Interviewer: An exposed arginine on a strand stands out on this face of the DNA-binding protein HU, a bacterial protein that helps organise the chromosome. Here are the two chains.
Target, HU: MNKADLIAKLAPKLNINQDEARVVLNSVLEVITEALVEDKNVRLVDFGTFEVKQRAERMGHNPKTGEKLKIEAKEIVTFKQGKALGEQFIAKPKQKSKAKKKA
Starting binder: SPEDERQHERILMKIFPPVYKVLMKNMGDIKKVLKMLFDLFSPIFGKRVAKKAVERFREKIKAQ

The predicted pose of the binder on its target:
């Protein structure tokens, strides 16, 4: 599923057109990105936690030449799923349990 | 946590202007758009923060 597919699924769910759904999705992603740059984390209790972590500088090798190269230290973004989200993936596949229901 | 809720409110106040602009162009009804903003984001951020953010955004629009 790519971004265009996600927009196409979002639009009818919210009863809006695809141009509107694109703005919604882009705005959410942009602001979450900004919050991660500024605060280094975004905690969404029922969904999960985005966190900026450090990746240390290290030495590697150019896979084509074998030459040693410096892999620069950088920040990376990790996502840890929340409990409620994670429980969606341990259910038995394909059979719709009553637990998935409209509560 | 109060710190998380303050961050979430700040995030929503940044999300709302561009989303509101597009939805208003299509719907033309402030009440419907504000309700949709609440419905869109309350499942992710929680009802309390979403309600606070929508109310704060309503006051911002009213002041413009």
């Amino acid at each position: 599923m790519n971004k265009a597919d996600l927009i196409a699924k979002l639009a009818p769910k919210l009863n809006i057109n695809q141009d509107e759904a694109r703005v919604v999705l882009n705005s959410v992603l942009e602001v979450i990105t900004e919050a991660l740059v500024e605060d280094k984390n975004v905690r969404l209790v029922d969904f999960g936690t985005f966190e900026v972590k450090q990746r240390a500088e290290r030495m590697g090798h150019n896979p084509k030449t074998g030459e040693k190269l410096k892999i620069e230290a950088k920040e990376i973004v990790t996502f840890k799923q929340g409990k409620a989200l994670g429980e969606q993936f341990i259910a038995k596949p394909k059979q719709k349990s009553k637990a998935k229901k409209k509560a | 946590s109060p710190e998380d809720e303050r961050q979430h409110e700040r995030i929503l106040m940044k999300i709302f202007p561009p989303v509101y602009k597009v939805l208003m162009k299509n719907m033309g009804d402030i009440k419907k758009v504000l309700k949709m903003l609440f419905d869109l984001f309350s499942p992710i951020f929680g009802k309390r923060v979403a309600k606070k953010a929508v109310e704060r955004f309503r006051e911002k629009i009213k002041a413009q």
What surrounds that arginine, and how does the binder meet it?

Designer: Every structure and every binding effect we discuss is a model's prediction, not a laboratory result. The arginine is the target's R43. Beside it run N41, V42 and L44, and next to the strand lie helices with a greasy stripe, L14, V24, V28 and V31, edged by acids such as E20, E34, E38 and D39. The binder lays two helices across this. On helix 1, its D4 forms a salt bridge with R43, its Q7 and H8 hydrogen-bond around the strand, and I11, I15 and V19 follow the greasy stripe. Helix 2 adds M36, L40, F41, I44 and F45. This starting design is the first incumbent, and a mutant replaces it only by being a better predicted binder.

Interviewer: Start on helix 2, then. The first change is L40Y, an aliphatic side chain swapped for a larger aromatic one with a hydroxyl. What happens?

Designer: Predicted affinity falls, so the incumbent stays. In the incumbent, the binder's L40 rests against the target's L14, one leucine against another. With Y40 the model no longer settles on a dependable placement, so no new contacts can be read. A likely reason is that the bulkier, more polar tyrosine suits that leucine contact less well.

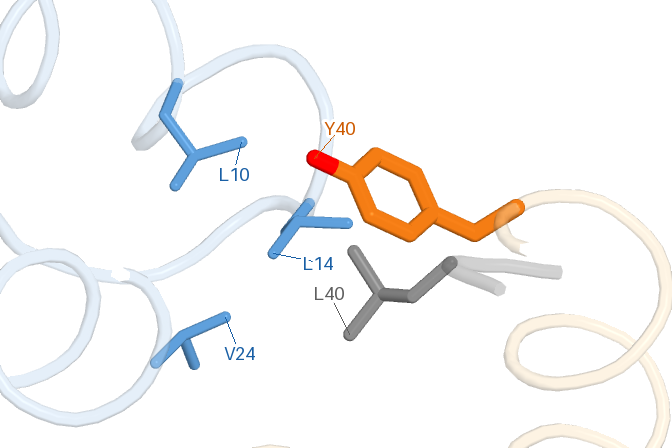
Close-up of L40Y on the binder, with the old side chain in gray, the new one in orange and the target's L10, L14 and V24 in blue. Only one of the repeated predictions is pictured each time, with dashes for its possible hydrogen bonds; the text follows the consensus of the predictions, so the two can differ.

Interviewer: Next, back to the arginine. D4S, near the start of helix 1, replaces an acid with a small neutral side chain.

Designer: That mutant is a poorer predicted binder, and D4 is kept. D4 lies against the target's R43 and pairs its negative charge with the arginine's positive one. Serine is polar but uncharged, so it can't form that salt bridge, which probably accounts for the loss. The predicted placement of S4 is too uncertain to say what it touches instead.

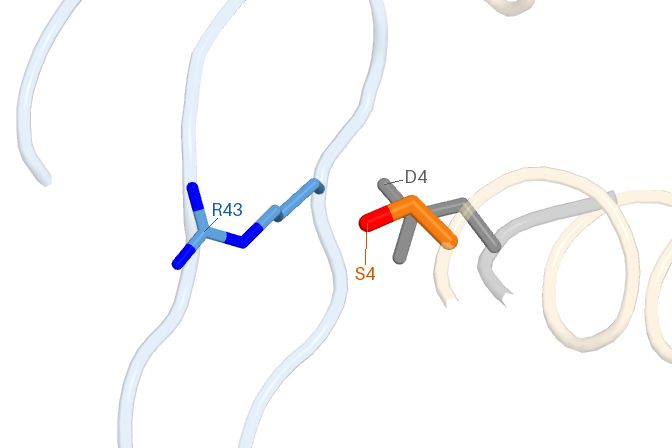
Close-up of D4S on the binder beside the target's R43.

Interviewer: F45Y, on helix 2, adds just one hydroxyl to an aromatic ring. Does the model notice?

Designer: It does: the change brings a large predicted loss, and F45 remains. The binder's F45 sits against the target's L44, a purely greasy contact. The variant has no reliable predicted arrangement, so its contacts stay unknown. One plausible reading is that the added polar group is costly beside a leucine.

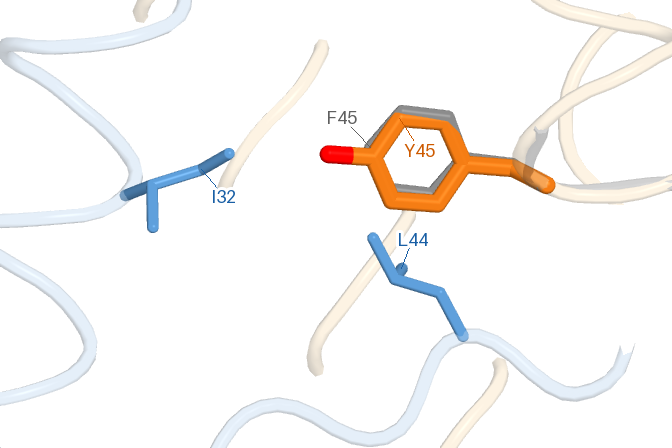
Close-up of F45Y on the binder, laid onto the earlier design's pose, with the target's I32 and L44.

Interviewer: Now the far end of helix 1. N26H exchanges a small amide for an aromatic imidazole ring.

Designer: Predicted affinity rises, and this mutant becomes the new incumbent. N26 already hydrogen-bonds to the target's E20. H26 keeps that bond and also lies against E20 and the neighbouring I16. The larger ring probably helps by covering more of the target while staying polar enough for the glutamate.

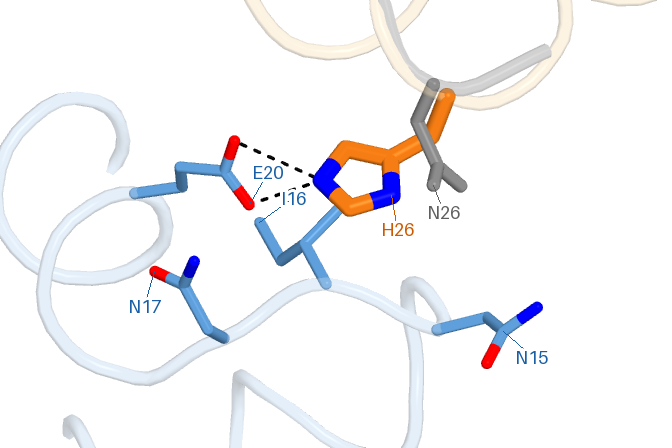
Close-up of N26H on the binder, with the old binder laid onto the new pose and the target's N15, I16, N17 and E20.

Interviewer: With H26 in place, F41R puts a long, positively charged side chain in the middle of helix 2. How does it fare?

Designer: Much worse; there is a large predicted loss, and the change is dropped. The incumbent's F41 nestles against the target's V28, which offers a side chain of hydrocarbon and nothing to pair with a charge. That mismatch is the likely problem, though the model gives no trustworthy position for R41.

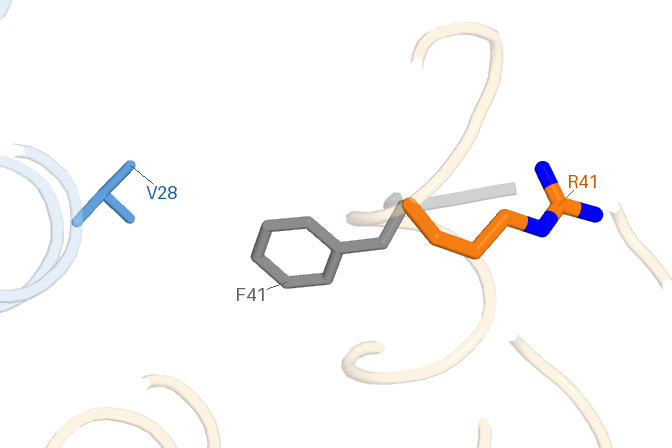
Close-up of F41R on the binder with the target's V28.

Interviewer: P43L is also on helix 2. It trades a rigid proline for a flexible leucine.

Designer: It is a poorer predicted binder, so P43 stays. The contacts don't really explain why. P43 is only at the fringe of the target's D46, and L43 finds no lasting partner on the target. Elsewhere, the binder's Q7 loses its contact with the target's V42, but whether that matters is unclear.

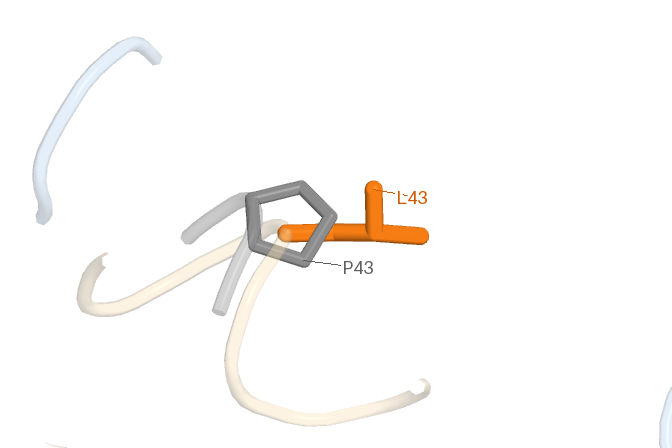
Close-up of P43L on the binder, where no target residue is near enough to be drawn.

Interviewer: K14Y returns to helix 1, replacing a long cationic side chain with an aromatic one.

Designer: Here predicted affinity falls sharply, and the incumbent keeps its lysine. K14 runs along the target's V31, and the surrounding helix carries acids: E30, E34 and E38. In the starting design K14 even forms a salt bridge with E38. Tyrosine could cover V31 but brings no positive charge, which may be what the acidic surroundings favor. Y14 has no dependable predicted placement, so this remains an inference.

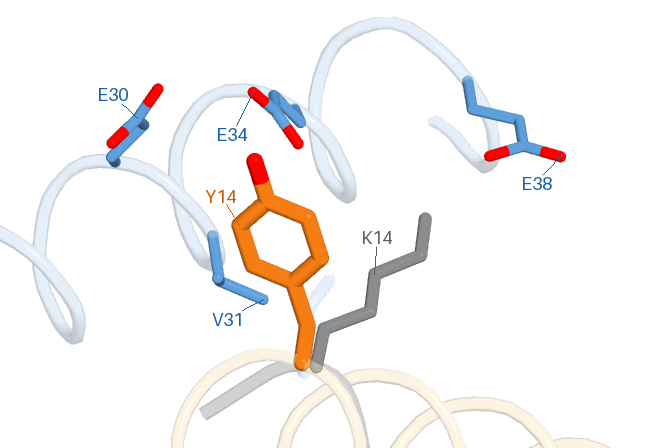
Close-up of K14Y on the binder with the target's E30, V31, E34 and E38.

Interviewer: I44T, on helix 2, keeps a branched side chain but makes it smaller and more polar.

Designer: The model predicts a loss, and I44 stays. Both side chains touch the target's L44, so the contact survives in name. What changes is its character: threonine offers less hydrocarbon and adds a hydroxyl, so it is probably a weaker partner for a leucine.

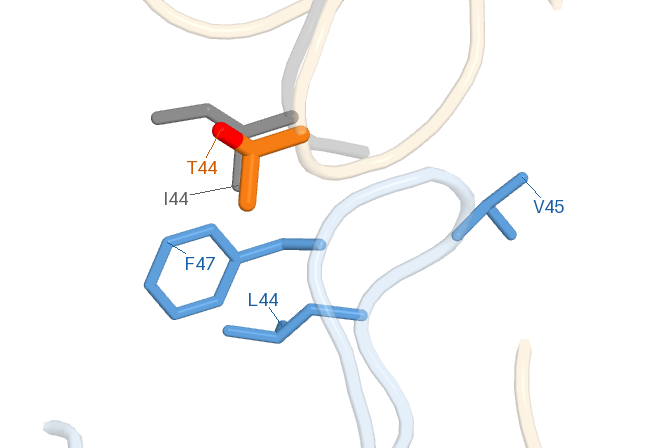
Close-up of I44T on the binder with the target's L44, V45 and F47.

Interviewer: H8Y swaps one aromatic for a larger one on helix 1, close to the strand.

Designer: This mutant is a poorer predicted binder, and H8 is retained. Yet on paper the contacts improve. H8 hydrogen-bonds to the backbone of the target's R43; Y8 does the same and also lies against R43 and V45. The contact list doesn't account for the loss, which is a useful warning that more contacts needn't mean stronger predicted binding.

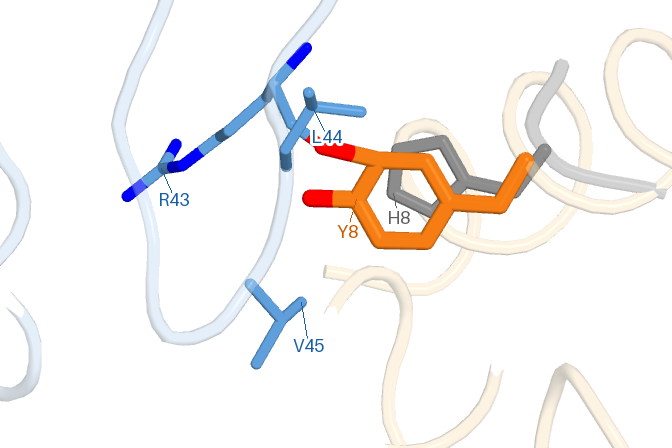
Close-up of H8Y on the binder with the target's R43, L44 and V45.

Interviewer: I11V removes a single carbon from a side chain in the middle of helix 1. Is that enough to matter?

Designer: Enough for a predicted loss, so I11 holds its place. The isoleucine reaches three target residues, V31, A35 and V42, while the valine keeps only V31. Q7 also shifts, touching the target's D39 rather than V42. The shorter side chain probably leaves part of the greasy surface uncovered.

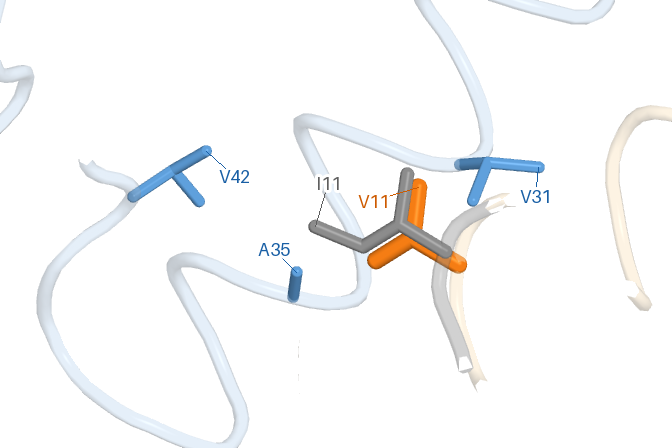
Close-up of I11V on the binder with the target's V31, A35 and V42.

Interviewer: The same position comes up again, now in a pair: I11M/V22I. Both side chains on helix 1 get longer.

Designer: Predicted affinity rises strongly, and the pair joins H26 in the new incumbent. M11 keeps V31, A35 and V42 and adds the target's I32. I22 keeps E20 and V23 and adds I16. K14 also gains a salt bridge with the target's E34, while Q7 loses V42 and P18 loses S27. Fuller greasy coverage is a reasonable explanation, but the two changes arrive together, so neither can claim the gain.

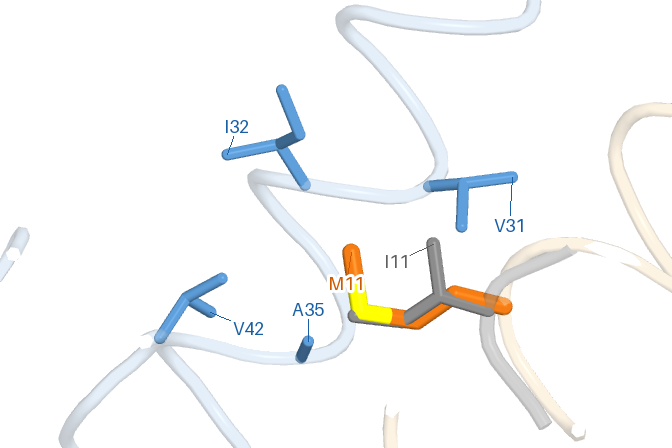
Close-up of I11M on the binder with the target's V31, I32, A35 and V42.

Interviewer: Another pair follows, D4E/I22M. One lengthens the acid facing R43, and the other replaces the new isoleucine with an unbranched side chain.

Designer: Together they cause a large predicted loss, and both are discarded. E4 still touches the target's R43 and keeps the salt bridge. M22 holds on to E20 and V23 but loses I16. Further away, H8 drops its contact with the target's L44, and the binder's K25 loses a salt bridge with E20. Those losses fit the result, but the pair can't tell us which change is responsible.

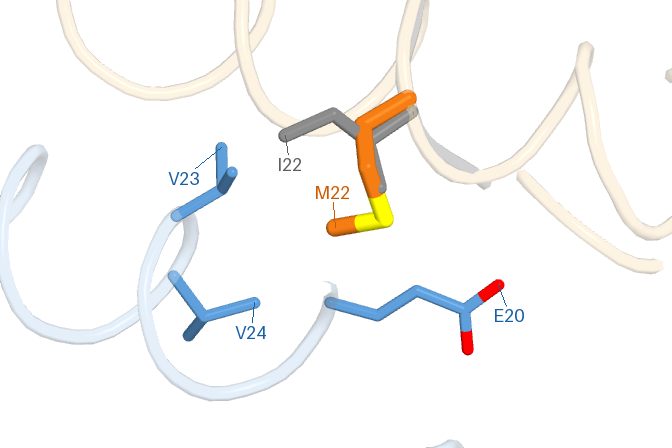
Close-up of I22M on the binder, with the old binder laid onto the new pose and the target's E20, V23 and V24.

Interviewer: L23Y sits next door on helix 1, again replacing a leucine with a tyrosine.

Designer: This one is a better predicted binder and becomes the incumbent. L23 only grazes the target's L14 and I16. Y23 hydrogen-bonds to the backbone of L14 and lies against I16. The gain comes despite lost contacts elsewhere: H8 with L44, H26 with I16, and L40 with L14. Most likely, tyrosine helps because it offers both a ring for the greasy neighbour and a hydroxyl for the backbone.

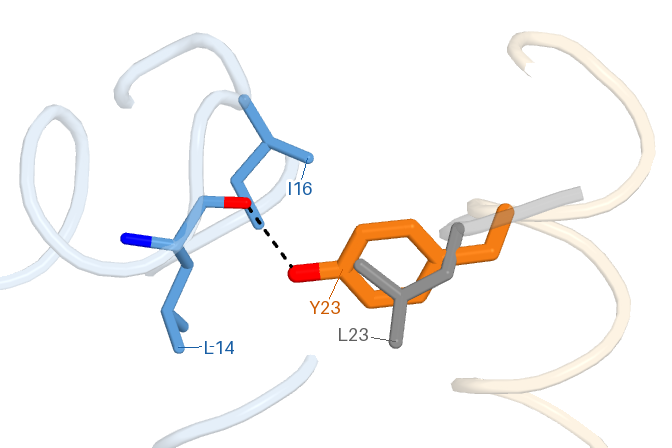
Close-up of L23Y on the binder with the target's L14 and I16.

Interviewer: Q7T shortens a polar side chain near the start of helix 1. Does polarity alone suffice there?

Designer: Apparently not: the model predicts a loss, and Q7 stays. The glutamine hydrogen-bonds to the target's D39 and to the backbone of N41. Threonine is polar too, but it is left with only a marginal contact to D39. The simplest inference is that it is too short to make both bonds.

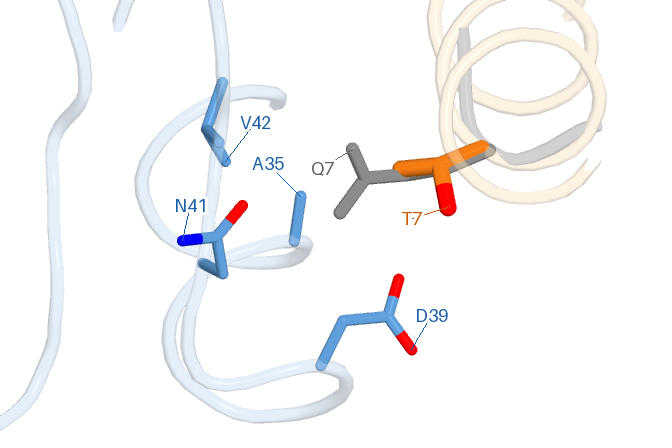
Close-up of Q7T on the binder with the target's A35, D39, N41 and V42.

Interviewer: H26Y revisits the histidine, replacing it with another aromatic that can hydrogen-bond.

Designer: Predicted affinity is essentially unchanged, so the incumbent keeps H26. Both side chains hydrogen-bond to the target's E20 and lie against it, and Y26 also touches I16. The two rings seem to do much the same job, and the extra contact brings no clear benefit.

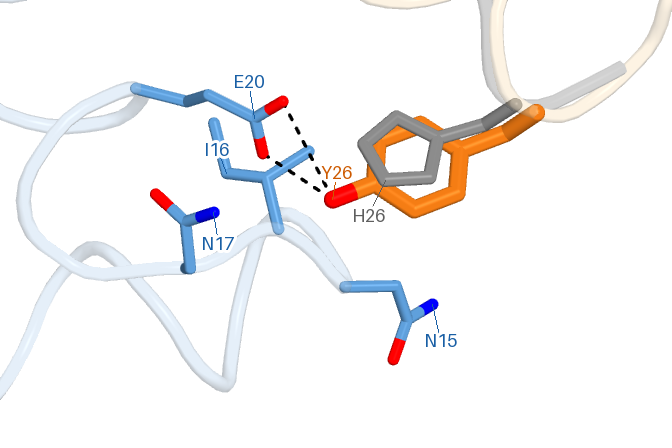
Close-up of H26Y on the binder with the target's N15, I16, N17 and E20.

Interviewer: And Y23D, which puts a short acid where the tyrosine now sits?

Designer: A large predicted loss, and Y23 stays. The tyrosine's hydrogen bond to the backbone of L14 and its contact with I16 both disappear. D23 instead places a negative charge near the target's E20, where like charges should repel. L40 regains its contact with L14, but that doesn't rescue the mutant.

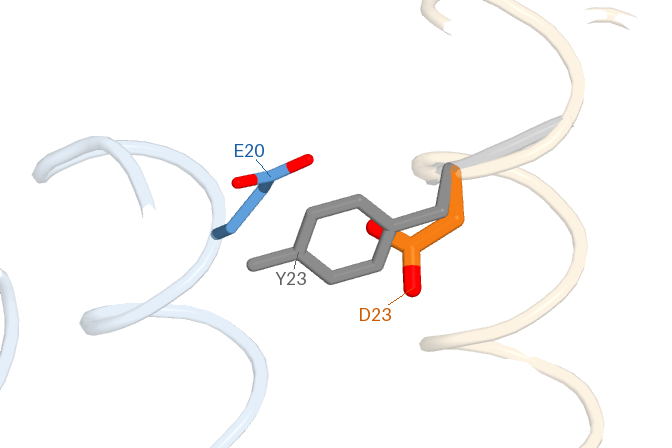
Close-up of Y23D on the binder, with the old binder laid onto the new pose and the target's E20.

Interviewer: Which sequence stands at the end, and how does it compare with the start?

Designer: The final incumbent carries I11M/V22I/L23Y/N26H, all on helix 1, and its predicted affinity is far above the starting design's.
Final binder: SPEDERQHERMLMKIFPPVYKIYMKHMGDIKKVLKMLFDLFSPIFGKRVAKKAVERFREKIKAQ

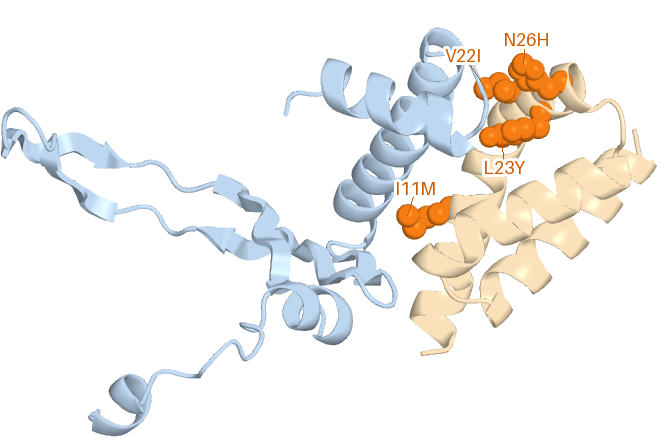
The whole final complex, with the target in pale blue, the binder in pale orange and the side chains that differ from the start as orange spheres.

Interviewer: So what does this face of HU want from a binder?

Designer: The predictions favor a greasy core with well-placed polar contacts around it. Along the target's V31, I32, A35 and V42, position 11 wants a long aliphatic side chain: valine is too short, and methionine does well, though it was tested only alongside V22I. Isoleucine at 22 shares that doubt, and the loss with methionine there came with D4E. On helix 2, F41, I44 and F45 should stay greasy against V28 and L44; a charge at 41 or a hydroxyl at 44 or 45 is best avoided. L40 is preferred over tyrosine, even though its contact with L14 isn't essential.

Around that core, position 4 needs an acid for R43, with aspartate the safer choice because glutamate was tried only in a losing pair. Position 7 needs glutamine's reach to D39 and N41, and position 14 favors lysine among the acids. H8 is better left alone, as is P43, for reasons the contacts don't show. Near E20, position 26 favors an aromatic that can hydrogen-bond, histidine or tyrosine, while position 23 favors tyrosine and should not carry a negative charge.